A phenylalanine on a strand, with a proline and a glutamine nearby, marked the site addressed by a 64-residue minibinder on a histidine phosphatase family protein from Pedobacter.

Target sequence: MKKLLFFLGCFLVLQQAFAQHSTTVYIVRHAEKQTQDKKNQDPSLNELGKQRAEDLKTYLAKEKIGHIFTTPYKRNQETAAPLAKHLDLGIEFYEAHDTAFLAKRVKQELVGKRILVVGHSNTVIKIAEALGAKLSLKELQEEDYDFIIQLKIKGDKVKSQIKHFGKVHHSSSI

Starting binder: QRMSYEEYKKANELYEKYGNNPKFQKKLEYYRKKYPRFKNLPLKHVLHFLTKEEFEALLKEFEQ

Predicted structure:
């Protein structure tokens, strides 16, 4: 009887600890890219973009990020790299248009974790919506580089905030 | 699966070196077709989704 009550109590405490945690997701576009070679479909970051990647690291350095997702494009890898190196984290790759798979991974396997996702101007809003956010924007504009979308997910409830980081660089207002 | 900096740097370098090699392309097409979830990946991105065993097998074949 006493041993059974002890094990049941431990199980309930573990369930409560897990249920109390929210999943936090930060979503950004890749930083500013080189544009001098129009034929290059996989450009690296330019100097503004390299600084923005460092600013992303500074912005998230103390947020206890445990998972970093990005697409395999060089600009995306390079945007994530300063934070990944700072935290000694590997990168998990996802296919740019498979936002449903990414959302399923986050919601089912990463409950209670703190996550960075690096996407593209036409995917970052879709990623947020697949995670349950309701946003008025449909996509970022081609000149929008300084947005950071923060989601807090607890069960079916999602709170979203759109903020900015680093040097001001956006063409539209929220 | 997580990739360290050295792992995805090596994947990038491997594609830069062998991406235009027809034998290498055929290997990547095989892996893309093997995994239906990857059907829409650009061929160059297949390397970032291989298992460590599959990636090491490619390295052995082309970097001997």
């Amino acid at each position: 009887m006493k041993k059974l009550l002890f094990f049941l109590g431990c199980f309930l405490v573990l369930q409560q600890a897990f249920a109390q945690h929210s999943t936090t997701v930060y979503i950004v576009r890749h930083a500013e890219k080189q544009t001098q070679d129009k034929k290059n479909q996989d450009p690296s970051l330019n100097e503004l973009g390299k600084q923005r990647a460092e600013d992303l690291k500074t912005y998230l350095a103390k947020e206890k990020i445990g998972h970093i997702f990005t697409t395999p494009y060089k600009r995306n890898q390079e945007t994530a790299a300063p934070l990944a190196k700072h935290l000694d984290l590997g990168i998990e790759f996802y296919e740019a248009h498979d936002t449903a798979f990414l959302a399923k991974r986050v919601k089912q396997e990463l409950v209670g974790k703190r996550i960075l996702v690096v996407g593209h101007s036409n995917t970052v809003i879709k990623i947020a919506e697949a995670l349950g956010a309701k946003l008025s924007l449909k996509e970022l504009q081609e000149e929008d580089y300084d947005f950071i979308i923060q989601l807090k997910i607890k069960g079916d409830k999602v709170k979203s905030q759109i903020k900015h980081f680093g040097k001001v660089h956006h063409s539209s207002s929220i | 699966q997580r990739m360290s900096y050295e792992e995805y740097k090596k994947a990038n370098e491997l594609y830069e070196k062998y991406g235009n090699n027809p034998k290498f392309q055929k290997k990547l097409e095989y892996y893309r077709k093997k995994y239906p979830r990857f059907k829409n990946l650009p061929l160059k991105h297949v390397l970032h989704f291989l298992t460590k065993e599959e990636f090491e097998a490619l390295l052995k074949e082309f970097e001997q």

Every structure and outcome here came from computation, and none was measured in an experiment.

In the starting model, binder residues M3, Y8, H48 and F49 surrounded that phenylalanine, target F93. The binder's N-terminal loop ran beside the target strand, while its first and third helices supplied most of the other contacts. Each variant was built on the best design so far, the incumbent, and compared with it.

The first variant combined R2W, E16Y, R37W and N40K. Binder R2 had hydrogen-bonded to target H67 and the G66 backbone, and R2, E16 and R37 had formed salt bridges with target E92, K74 and D98, respectively. N40 had no steady partner. The predicted outcome for engagement of the target was a large loss. No reliable pose emerged, possibly because aromatic rings could not replace the charge pairs.

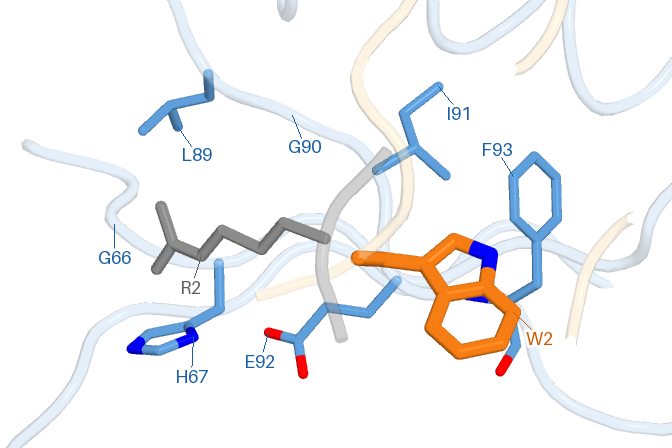
R2W, overlaid on the earlier pose near target G66, H67 and E92, with the old side chain gray, the new one orange and target residues blue. Dashes in these pictures mark polar contacts in a single prediction; only those that persist from model to model count as bonds in the text.

Next came Y8D, N12F and F49Y. In the first helix, Y8 had rested against target Q77, I91 and F93, and N12 had hydrogen-bonded to Q77. In the third, F49 had covered target P72, F93 and Y94. Modelled binding was greatly diminished. The binder could not be placed with confidence, and a carboxylate facing nonpolar surface was one plausible cause.

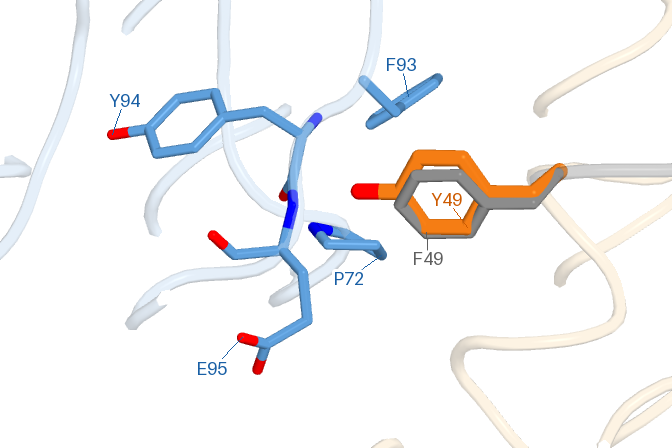
F49Y, overlaid on the earlier pose near target P72, F93 and Y94.

Y5A, Y8N, N12I and K44E changed positions 8 and 12 again, along with Y5, which had touched target K85, and K44, which had paired with target D42. In this variant, predicted recognition was far poorer. The binder shifted, with N8 and I12 meeting target F93 and R2 losing its hydrogen bonds. E44 found no partner, as might be expected of an acid replacing a lysine near aspartate.

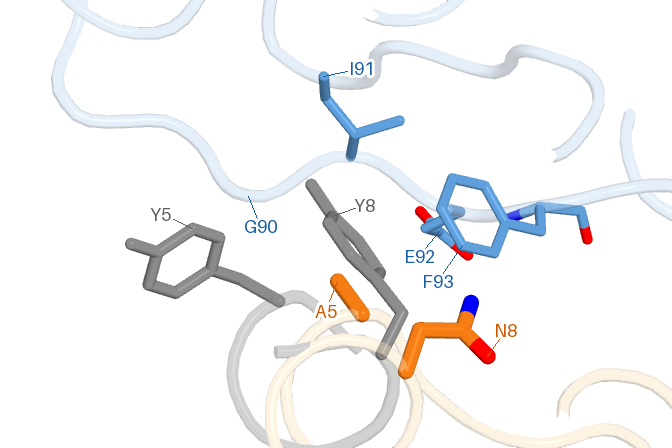
Y8N and Y5A near target G90, E92 and F93, with the old binder overlaid on the new pose.

E16D, K44Q, H45F and H48F were examined together. E16 and K44 had formed salt bridges with target K74 and D42. On the third helix, H45 had lain against target P72 and Y73, and H48 against target P72 and F93, with a hydrogen bond to Q77. Computed binding was enhanced, and this variant became the incumbent.

D16 kept the salt bridge, Q44 hydrogen-bonded to target D42, and both phenylalanines retained the histidines' packing partners, although the bond from position 48 to target Q77 was gone. Phenylalanine is cheaper to remove from water than histidine and probably suited this proline and its aromatic neighbors better, but no mutation was tested alone.

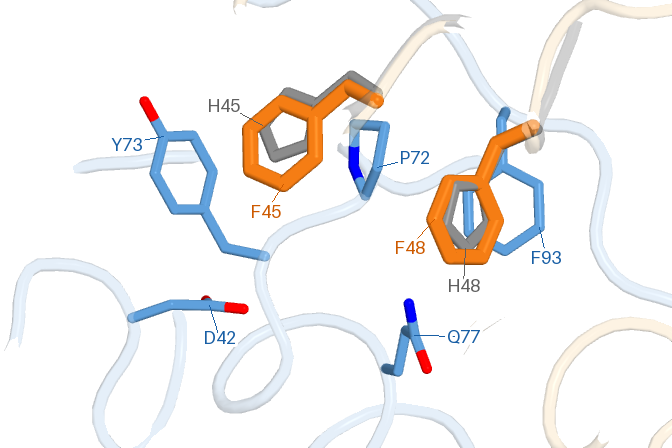
H48F and H45F beside target P72, Y73, Q77 and F93.

On that background came Y8L, L41E and F49W. Y8 and F49 had flanked target F93, while the loop residue L41 had leaned on target E95. For this variant, predicted affinity declined. L8 no longer reached target Q77, and W49 extended to target E95. E41 also sat close to that glutamate, so repulsion may have outweighed the added packing.

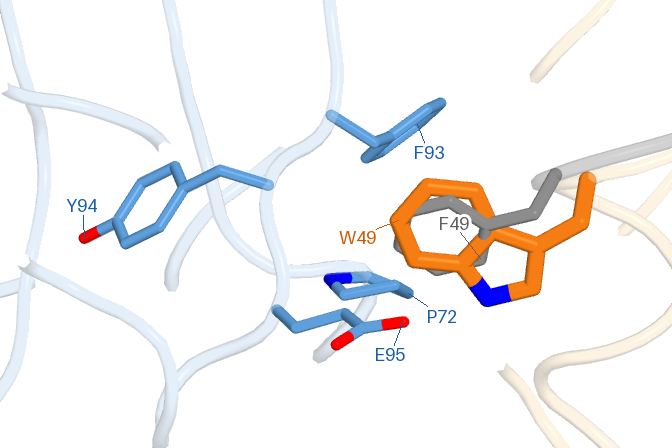
F49W beside target P72, F93, Y94 and E95.

Y8A, D16S and F45Y altered the residues facing target F93, K74 and Y73, respectively. The computed result was a large loss of engagement. Y45 gained a hydrogen bond to target D42, but A8 only grazed target Q77 and F93, and S16 had no lasting contact. The new bond apparently could not repay thinner packing and a missing salt bridge.

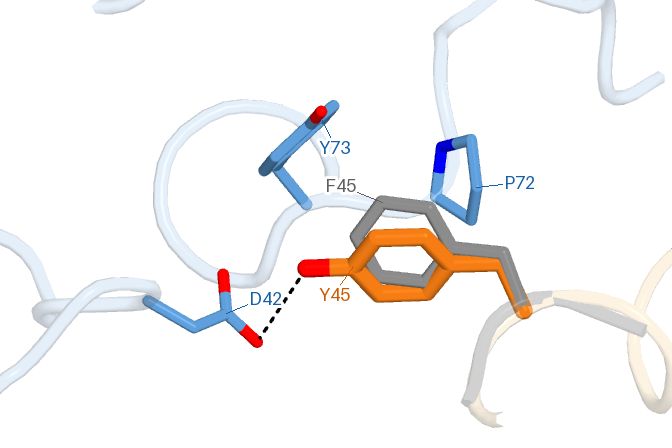
F45Y beside target D42, P72 and Y73.

Another variant carried R37K, F45W and F48M. In the incumbent, the loop residue R37 lay against target F101, and both phenylalanines touched target P72. Predicted binding fell sharply. With no dependable pose, the cause stayed uncertain, though a bulkier ring and a flexible methionine may have fitted the proline poorly.

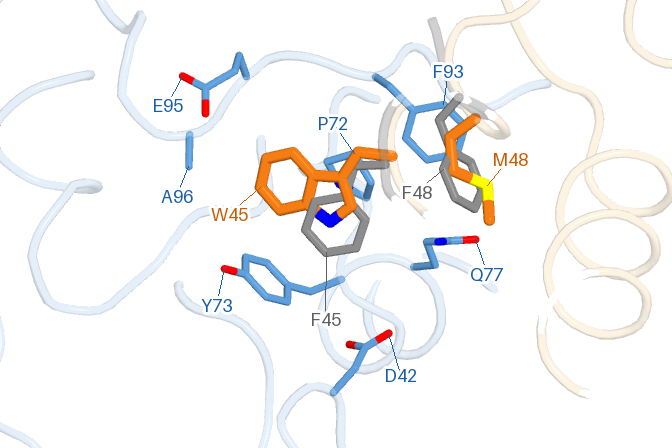
F45W and F48M near target P72, Y73 and F93.

R2T, D16Y and R37F replaced three charged residues. R2 had bonded to target G66 and H67, D16 had paired with target K74, and R37 had touched target F101. Modelled recognition was much poorer. The complex had no trustworthy arrangement, echoing the first variant and suggesting that at least one of these side chains helped position the binder.

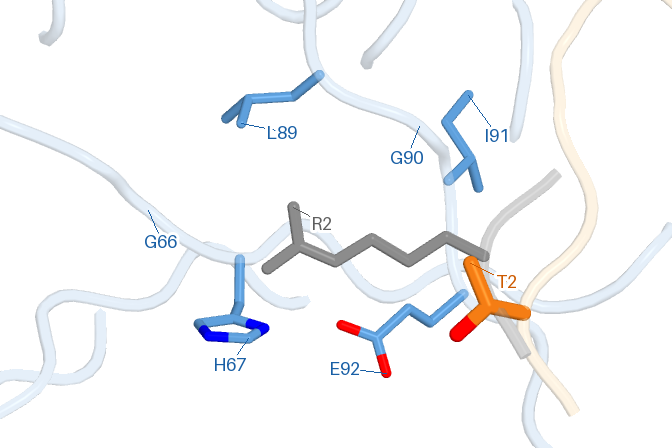
R2T near target G66, H67 and G90.

R2T was then joined by Y8F, L41T and F48W. Besides the arginine's hydrogen bonds, this set involved the packing of Y8 and F48 on target F93 and of L41 on target E95. Expected binding was greatly diminished. F8 and W48 still met target F93, and T41 hydrogen-bonded to E95. However, T2 kept only target G90, while R37 and Q44 lost target F101 and D42. Threonine was probably too short to stand in for arginine.

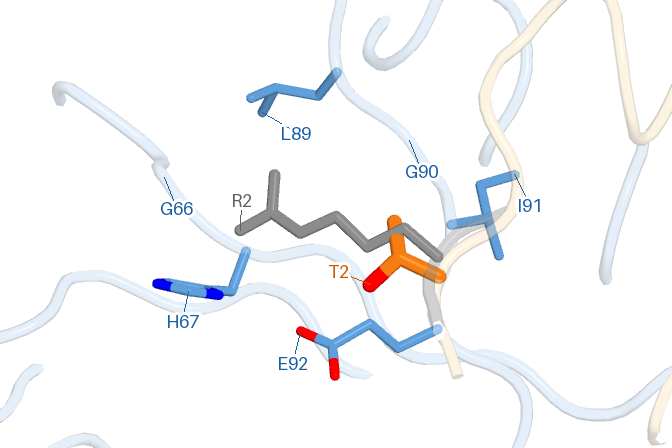
R2T beside target G66, H67, G90 and E92.

N12D, R37K and F45W changed a hydrogen-bond partner of target Q77 and the residues lying on target F101 and P72. Predicted affinity declined steeply, and no convincing pose was available to explain why. R37K and F45W had now appeared together in two losses, so their effects could not be separated.

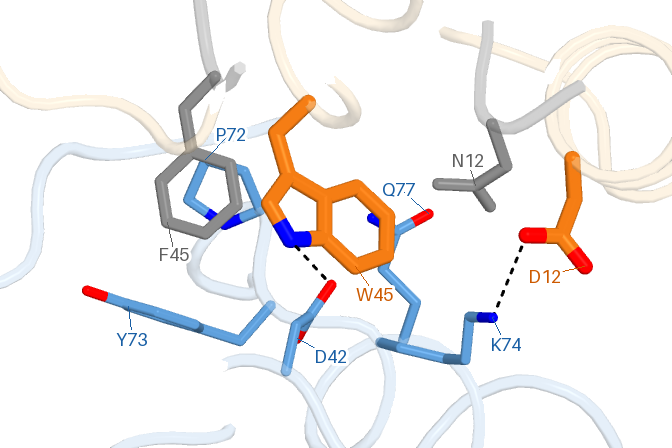
F45W and N12D near target P72, Y73 and Q77.

The next set was Q1E, R37T, F48L and F49M. Q1 had only brushed target I91 and E92, R37 had met target F101, and F48 and F49 had shared target P72 and F93. The modelled outcome was a large loss. Placement was uncertain, but hydrophobicity alone may not have replaced the flat rings, which tend to stack well against proline.

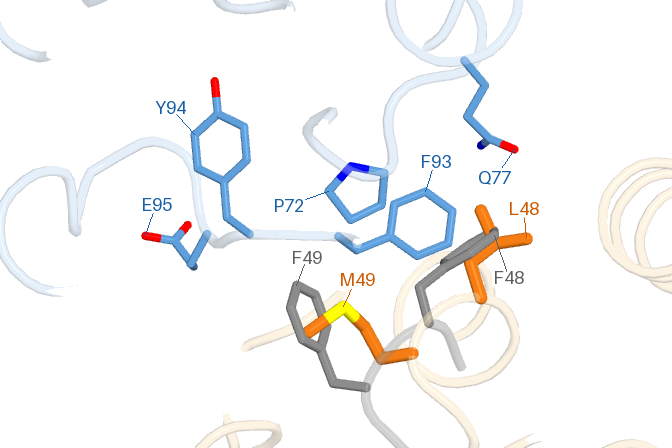
F49M and F48L near target P72, F93 and Y94.

R2H, D16W, Q44H and F48Y altered the polar links to target G66, H67, K74 and D42, plus a ring on target P72 and F93. Computed binding was much weaker. No pose could be trusted, although disturbing several polar anchors at once offered a possible explanation.

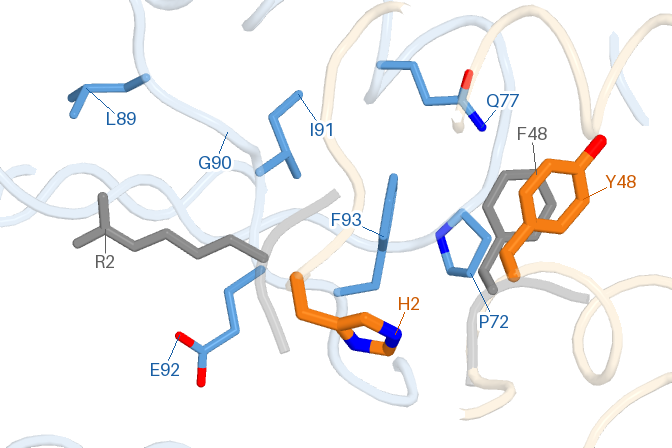
R2H and F48Y, overlaid on the earlier pose near target P72, E92 and F93.

R2L, Y8F, D16H and F45D followed. R2 and D16 had held target H67 and K74, while Y8 and F45 had covered target F93 and P72. In this variant, predicted recognition was far poorer. The binder's position was unresolved, perhaps because two charged anchors were removed while a charge was put where a ring had packed.

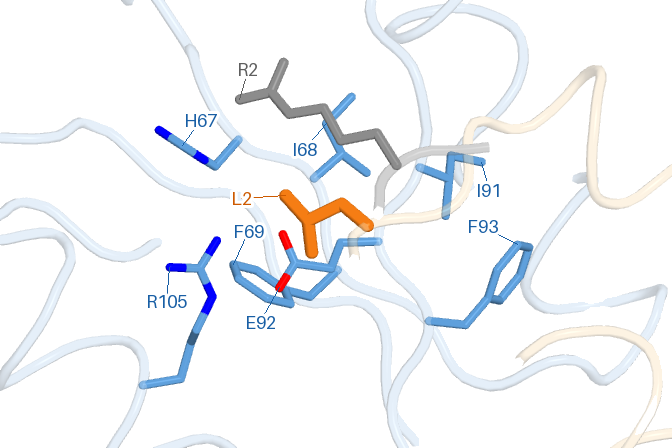
R2L, overlaid on the earlier pose near target H67, E92 and R105.

M3V, Q44K and F48V were examined next. M3 had made a backbone hydrogen bond with target I91 and touched F93, Q44 had bonded to target D42, and F48 had spanned target P72 and F93. Modelled binding was severely diminished. The binder slid, so that V3 bonded to the backbone of target F93 and R2 left its partners to approach the like-charged target R105. K44 did not regain its original salt bridge, and V48 scarcely reached target P72. The smaller side chains may have failed to hold the binder in register.

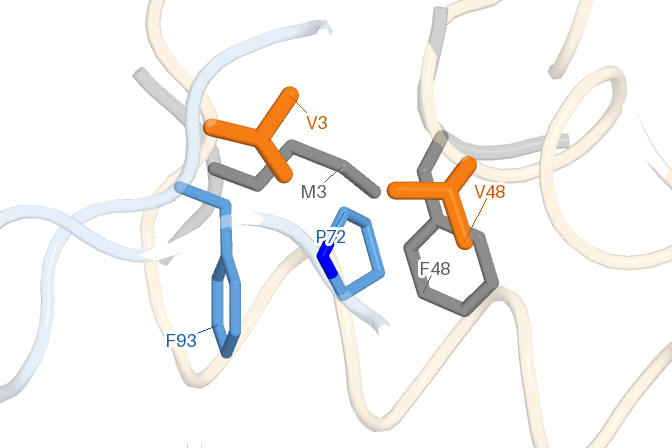
M3V and F48V near target P72 and F93, with the old binder overlaid on the new pose.

R2T, L41N and F45I replaced the partners of target H67, E95 and Y73, respectively. Expected affinity dropped markedly. In a shifted pose, I45 still met target P72 and Y73, but N41 hardly touched target E95, and T2 rested on target I91 without the arginine's hydrogen bonds. Their absence again seemed a likely contributor.

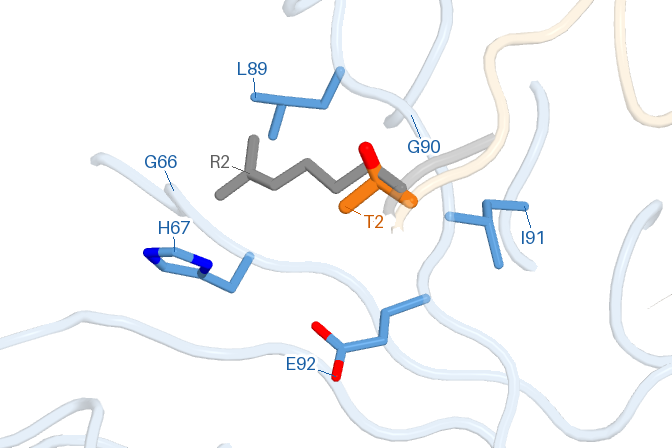
R2T near target G66, H67 and I91.

Y5L, Y8V and L58V came together. In the incumbent, Y8 lay against target Q77, I91 and F93, while neither Y5 in the first helix nor L58 in the fourth had a steady target contact. The predicted outcome was an improvement, and this variant became the incumbent.

L5 settled against target A81, A84, K85 and I91, V8 kept target Q77 and F93, and F48 gained contact with Q77. V58 still had no steady partner. Leucine plausibly filled a nonpolar patch along the target helix and made a smaller residue at position 8 acceptable, though the individual contributions were not isolated.

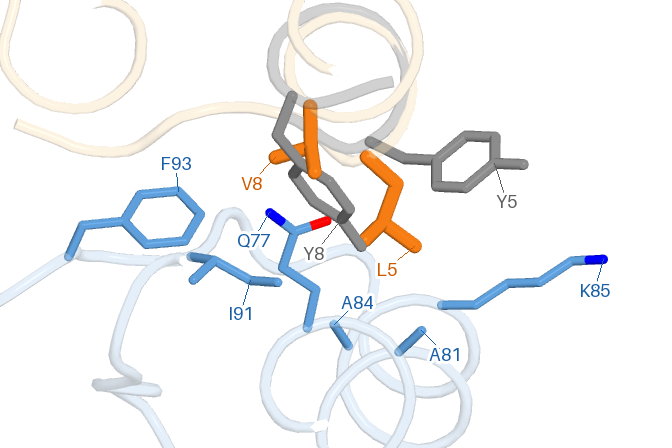
Y8V and Y5L beside target Q77, A81, A84, K85, I91 and F93.

That variant was the best design overall, predicted to bind better than the start and carrying Y5L, Y8V, E16D, K44Q, H45F, H48F and L58V.

Final binder: QRMSLEEVKKANELYDKYGNNPKFQKKLEYYRKKYPRFKNLPLQFVLFFLTKEEFEAVLKEFEQ

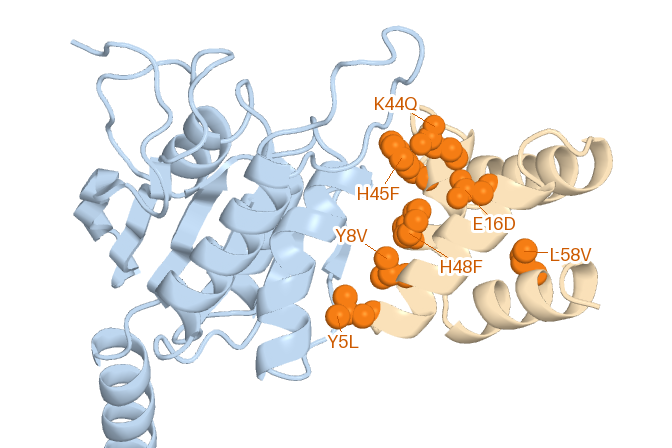
The final complex, with the target pale blue, the binder pale orange and the side chains that differ from the start as orange spheres.

For this target, the predictions favored a nonpolar center with polar anchors around it. Phenylalanines at binder positions 45, 48 and 49 covered target P72, Y73, F93 and Y94. Leucine at 5 with valine at 8 extended the packing onto the target helix, and M3 paired with the backbone of target I91. Around them, the favored designs kept arginine at 2 for target G66, H67 and E92, asparagine at 12 for target Q77, an acid at 16 for target K74, and glutamine at 44 for target D42. Binder R37 and L41 lay on target F101 and E95.

The predictions disfavored variants that replaced binder R2 or R37, removed the acid at 16, exchanged the third helix's phenylalanines for either larger or nonaromatic side chains, or placed an acid against the nonpolar center or near target D42 or E95. Because mutations always came in groups, these preferences described combinations more securely than any single residue.